Nanobody design against a lipoate–protein ligase

The target is a lipoate–protein ligase from an unclassified Candidatus Bathyarchaeota archaeon, possibly a single domain of it: MIGTSELKAQGGKLIRVECDVHERSNVVMRLIITGDFFLHPEEAIEELEGSLLMLRAEPEILTSHIQSFFAKEYTLVGAKPEDFVNAILNAISDAKAGKQ

The starting nanobody, numbered sequentially along its chain as the target is: QVQLQESGGGLVQSGGSLRLSCAASRNILAINELGWYRQAPGNQRELVASIIGDGITDYVDSVKGRFTISRDIAENTVYLQMNSLNPEDTAVYYCKGSRFFKYELYEYWGKGTQVTVSS

Folding the sequences together gives this model.
């Protein structure tokens, strides 16, 4: 089940998410995050994407994970961790609304 | 790259306890699965315990009720609490991590720490 989202963060930066959720197991199979926010170190977005793979696609699990992930020291400009939570949950909800 | 460093091994009497630590060089939430393996002389390396990203744990039957895997996310460390040790637990204990990065699966191993349980 494929879902997408686009969210304008409070600071005006764009966050786009594409996801693939396995229907029977309800796990995240693929997750791509793009946008014009700044996140350092360079690999942090790929680390977040990878860390969400094979998690249950449940709002509480994903919210807790994303918030705890960003509780480490990162440089994030133009967005807040809650903007990523909302963008990712919106993409998951879109996938579950029933279209590939 | 992820680097894993074990500590806490040593010599202990049968029935005793040890706590192993594995410090990771990266945010441990970026590591999808962390676990402990052990290898006794002449044997293959075997899984002992594992913990995955949402905190679900798994154990080999021979250590259930005696060993506990846990993690401290703030300290980037995974632990193995080993209670009621017996001589069959004597082995080199290895920390293993696996993660998805750019949609590839990567595995990382520590150098190991010796645990010796005397009669």
């Amino acid at each position: 089940m494929i879902g997408t989202s686009e969210l304008k963060a409070q600071g005006g930066k764009l966050i786009r998410v594409e996801c693939d959720v396995h229907e029977r197991s309800n796990v995240v199979m693929r997750l791509i995050i793009t946008g014009d926010f700044f996140l350092h170190p360079e690999e942090a977005i790929e680390e977040l994407e990878g860390s969400l793979l094979m998690l249950r696609a449940e709002p509480e699990i994903l919210t807790s994970h994303i918030q705890s992930f960003f509780a480490k020291e990162y440089t994030l400009v133009g967005a807040k961790p809650e903007d990523f939570v909302n963008a990712i949950l919106n993409a998951i909800s879109d996938a579950k609304a029933g279209k590939q | 790259q992820v680097q894993l460093q074990e500590s806490g091994g040593g010599l202990v009497q049968s029935g005793g306890s040890l706590r192993l630590s594995c410090a990771a060089s990266r945010n441990i939430l970026a590591i999808n699965e962390l676990g402990w393996y052990r290898q006794a002389p002449g044997n293959q390396r075997e899984l002992v315990a594992s913990i995955i990203g949402d905190g679900i744990t798994d154990y080999v039957d021979s250590v259930k009720g005696r060993f506990t895997i846990s993690r401290d996310i703030a300290e980037n460390t995974v632990y193995l609490q080993m209670n009621s040790l017996n001589p069959e637990d004597t082995a080199v204990y290895y920390c293993k991590g696996s993660r998805f990065f750019k949609y590839e699966l990567y595995e990382y191993w520590g150098k190991g720490t010796q645990v010796t349980v005397s009669s």

Every structure and outcome here comes from computational prediction rather than measurement.

1. The binder's L29, in CDR1, rests against the target's H65, S68 and F69. Is L29S predicted to gain or lose affinity relative to the starting design, our first parent? It loses a great deal. S29 keeps only a backbone hydrogen bond to H65, and the binder's A30 and N76 lose their contacts with the target's E47 and K72. Serine is probably too small and polar to cover this patch.

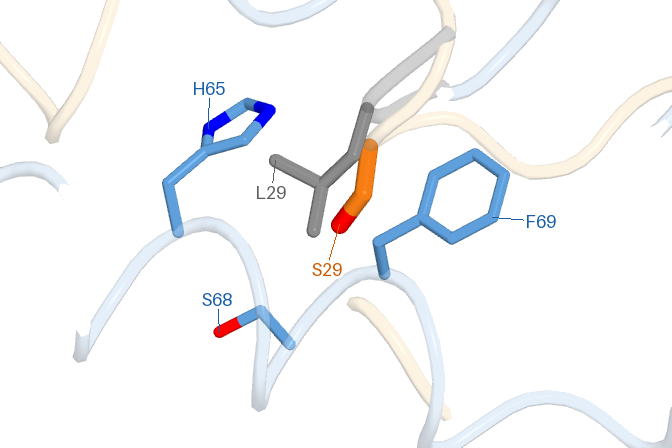
L29S beside the target's H65, S68 and F69, with the old side chain in gray, the new one in orange and target residues in blue. In every panel, a dashed line is a polar contact in that particular model; the text follows the consensus of the predictions, so the two can differ.

2. Next along CDR1, the binder's A30 touches the target's E47. Where does A30N stand against the parent in predicted binding? Far behind. The mutant cannot be placed reliably on the target, so its contacts are unknown. One possibility is that the site shields the polar amide from water without offering suitable hydrogen-bond partners.

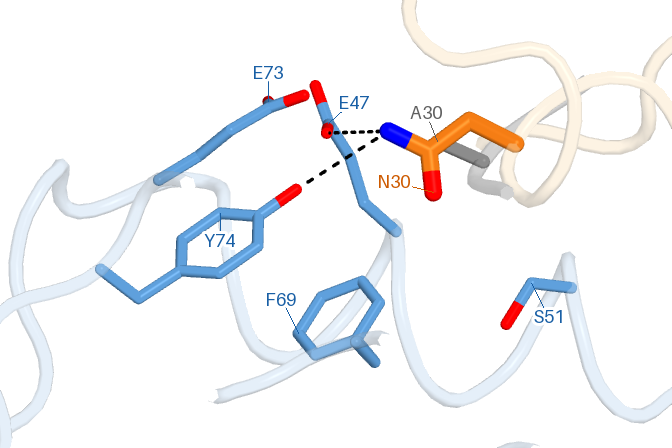
A30N with the target's E47, S51, F69, E73 and Y74.

3. A30R puts arginine in place of the same alanine beside the target's E47. Is predicted binding weaker or stronger? Much weaker, again with no dependable binding arrangement. Arginine can pair with glutamate, but only if the geometry allows, and a long, charged side chain may not be accommodated here.

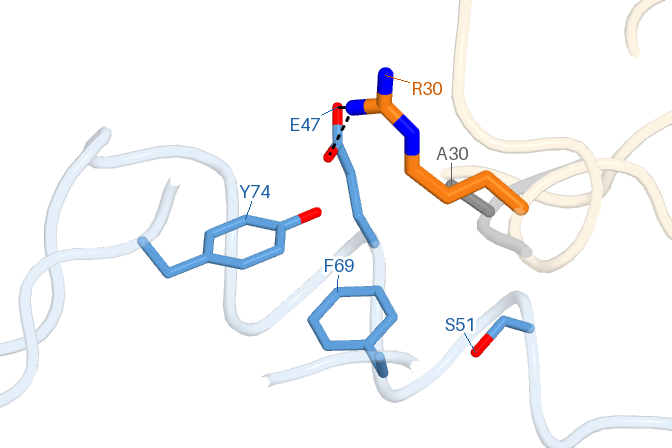
A30R with the target's E47, S51, F69 and Y74.

4. The binder's N32, also in CDR1, hydrogen-bonds to the backbone of the target's G50. Does N32P gain or lose predicted affinity? It loses heavily, and the modelled complex is too uncertain to read. Proline cannot donate a hydrogen bond and also restricts the backbone; either could explain the loss.

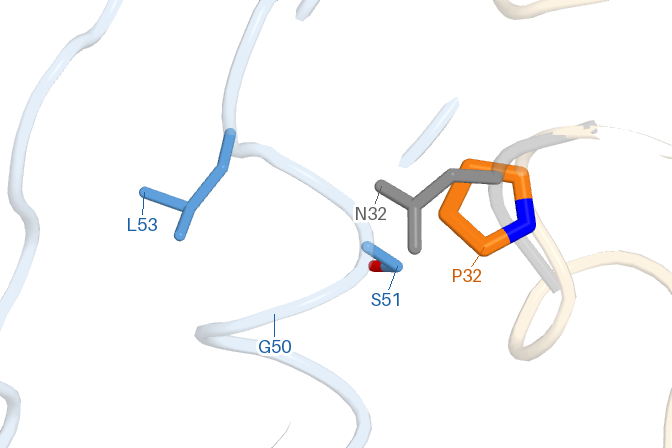
N32P laid onto the parent's pose, with the target's G50, S51 and L53.

5. A30I replaces the binder's alanine that touches the target's E47 with isoleucine. Does the prediction put this mutant ahead of the parent or behind it? Ahead, and it becomes the new parent. I30 still lies against E47, while D54 in the binder's CDR2 gains a salt bridge to the target's R56. A larger nonpolar side chain probably fills the space better, meeting the hydrocarbon part of the glutamate.

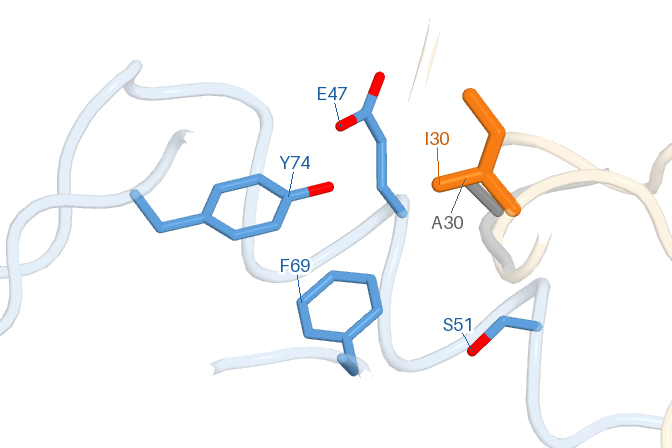
A30I with the target's E47, S51, F69 and Y74.

6. I30G removes the side chain that the new parent holds against the target's E47. Weaker or stronger, as modelled? Far weaker. G30 only grazes the target's E47, S51 and F69. Glycine likely leaves a gap and loosens the loop, which fits a need for nonpolar bulk here.

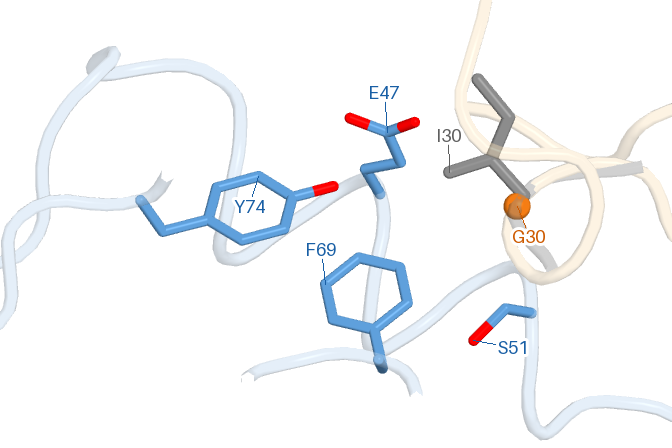
I30G with the target's E47, S51, F69 and Y74.

7. In CDR3, the binder's R99 forms a salt bridge with the target's E47. Is R99K expected to gain or lose affinity? It loses substantially, and no convincing complex emerges. Lysine keeps the positive charge, so the interaction may depend on arginine's reach and its flat guanidinium group, which can grip both oxygens of a carboxylate.

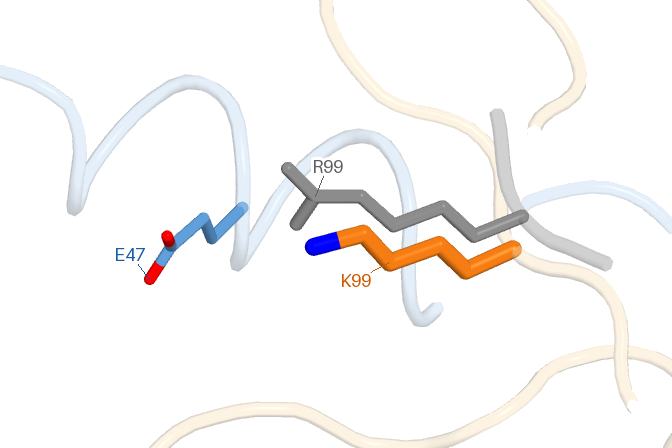
R99K with the target's E47.

8. The binder's I31 lies in CDR1 but makes no consistent contact with the target. Where does I31F stand in predicted binding? Ahead of the parent, so the change is kept alongside A30I. F31 makes no consistent contact either, and the binder's D54 stops touching the target's L55. The contacts do not explain the gain, though the ring might help support the loop.

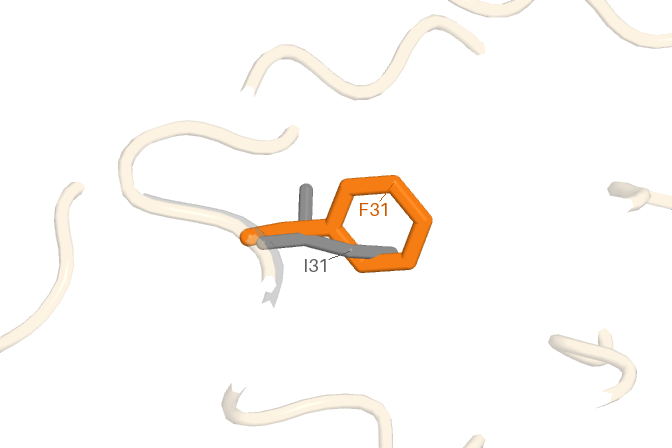
I31F, with no target residue near enough to be drawn.

9. The binder's S98, in CDR3, also has no lasting contact with the target. Is S98A predicted to bind more weakly or more strongly? Neither: it is about the same, and the parent stays. A98 likewise stays off the target, and the serine hydroxyl seems to matter little.

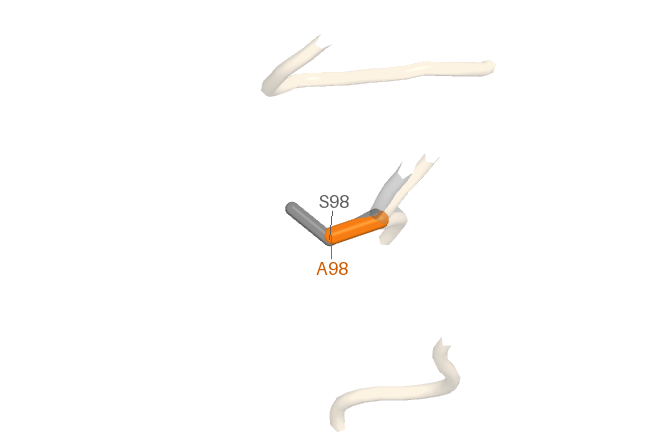
S98A, with no target residue close enough to show.

10. L29W puts tryptophan where the binder's leucine meets the target's H65, S68 and F69. Does predicted affinity rise or fall? It falls sharply. W29 touches the same residues, but the binder's N27 loses its contact with the target's K72 and its hydrogen bond to Y74. The target's E73 instead gains a salt bridge from R26 and a backbone hydrogen bond with N27. The bulky ring probably shifts CDR1; together with L29S, this suggests that size matters as well as nonpolar character.

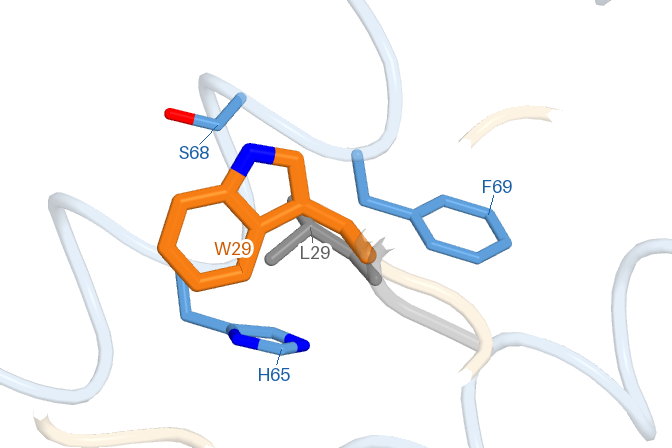
L29W with the target's H65, S68 and F69.

11. The binder's F100, in CDR3, lies against the target's G50 and L53. How does F100Y compare with the parent in predicted binding? It falls behind. Y100 keeps those contacts, and the binder's N27 gains a backbone hydrogen bond with the target's E73. The added hydroxyl may suit this nonpolar surface poorly, though the contacts do not establish the cause.

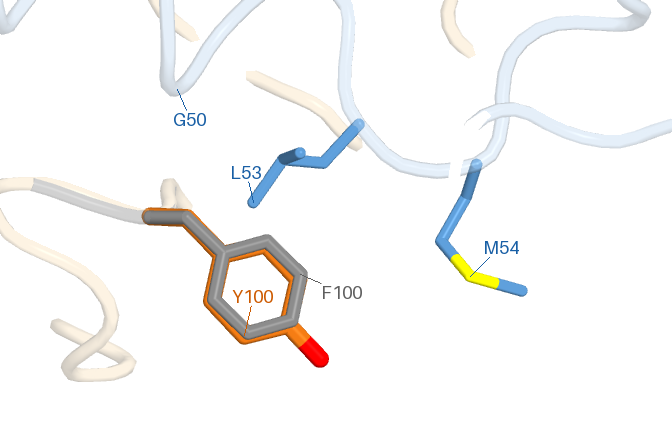
F100Y with the target's G50, L53 and M54.

12. The binder's K102, in CDR3, leans on the target's E46. Weaker or stronger in the prediction: the binder with K102R? Neither, so lysine stays. R102 keeps the contact and adds a salt bridge to E46. If that pair is exposed, it may only replace equally good interactions with water.

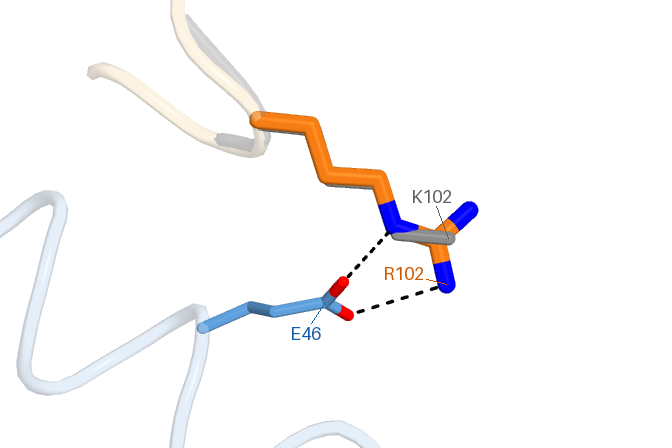
K102R with the target's E46.

13. In CDR1, the binder's N27 touches the target's K72 and hydrogen-bonds to Y74 and the backbone of F69. Does N27G gain or lose modelled affinity? It loses a great deal. G27 has no lasting contact, and the binder's framework residues I73 and N76 lose their hydrogen bonds to K72, although R26 gains a backbone hydrogen bond there. The asparagine probably anchors both its own loop and the nearby framework.

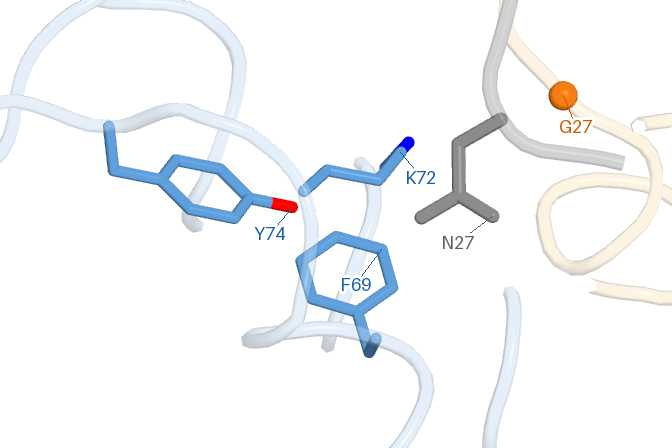
N27G with the target's F69, K72 and Y74.

14. I30K swaps the binder's isoleucine against the target's E47 for lysine. Where does this mutant stand in predicted binding? Far behind the parent, with no trustworthy placement on the target. Taken with asparagine and arginine, this suggests that position 30 wants a nonpolar side chain despite its acidic neighbor.

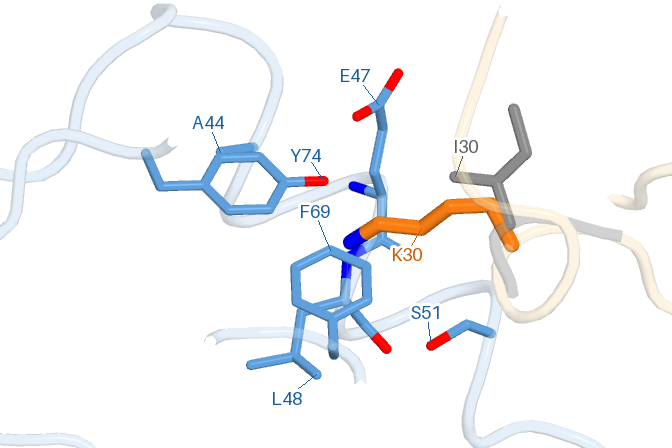
I30K laid onto the parent's pose, with the target's A44, E47, L48, S51, F69 and Y74.

15. The binder's Y106, in CDR3, makes no regular contact with the target. Is predicted binding weaker or stronger with Y106K? It is about level, and the change is not kept. K106 also stays clear of the target, which probably explains why such different chemistry has so little effect.

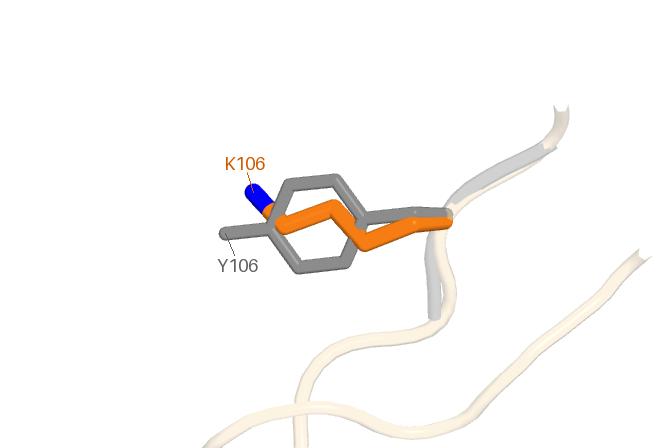
Y106K, with no target residue within drawing range.

16. In the parent, R26 of CDR1 forms a salt bridge with the target's E47. Is R26P expected to gain or lose affinity? It loses heavily, and its position on the target becomes uncertain. Proline removes the charge and constrains the loop, and this mutant cannot separate the two effects.

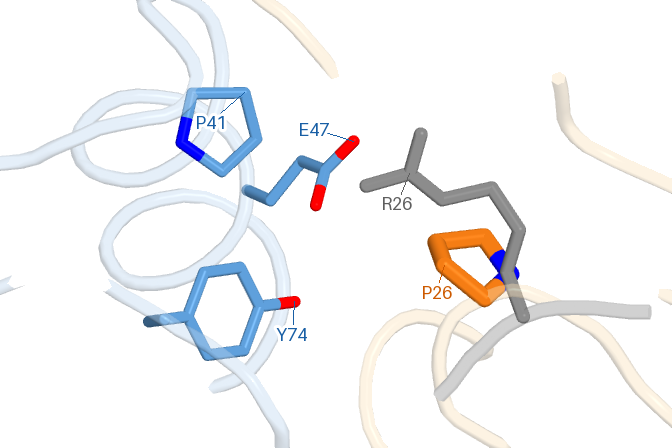
R26P with the target's P41, E47 and Y74.

The best design carries A30I+I31F. It is predicted to bind far better than the starting nanobody, with a confidently modelled interface.

Its sequence is: QVQLQESGGGLVQSGGSLRLSCAASRNILIFNELGWYRQAPGNQRELVASIIGDGITDYVDSVKGRFTISRDIAENTVYLQMNSLNPEDTAVYYCKGSRFFKYELYEYWGKGTQVTVSS

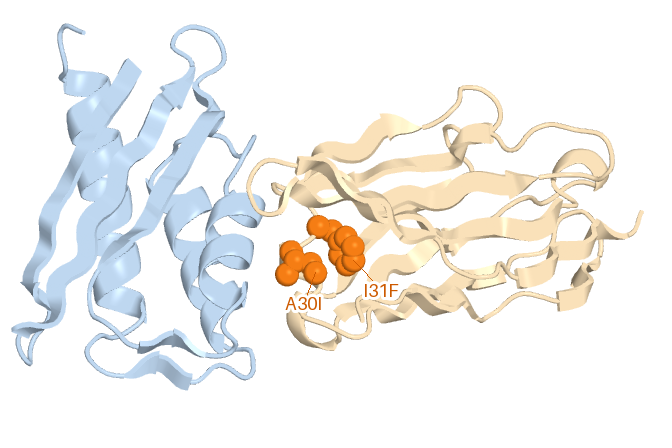
The final complex, with the target in pale blue, the binder in pale orange and the side chains changed from the start as orange spheres.

What does this target want from a binder? The predictions favor surrounding its E47 with arginines at binder positions 26 and 99 and a nonpolar side chain at 30, where isoleucine does best of those tried. They favor leucine at 29 against the target's H65, S68 and F69, and phenylalanine at 100 against G50 and L53. Asparagines supply hydrogen bonds: N27 to the target's Y74 and F69 backbone, and N32 to the backbone of G50 and L53. Phenylalanine at 31 is favored too, without a steady contact of its own.

Other modelled contacts remain untested by direct changes. The binder's F101 lies across the target's E43, E46 and E47, while Y103 meets R30, I32 and L53 and hydrogen-bonds to the L31 backbone. The binder's D54 pairs with the target's R56, and its framework residues I73, A74 and N76 hydrogen-bond to K72.

The predictions argue against polar or charged side chains at binder position 30, glycine at 27 or 30, proline at 26 or 32, serine or tryptophan at 29, lysine at 99 and, less strongly, tyrosine at 100. Positions 98, 102 and 106 tolerate the changes tried but gain nothing from them.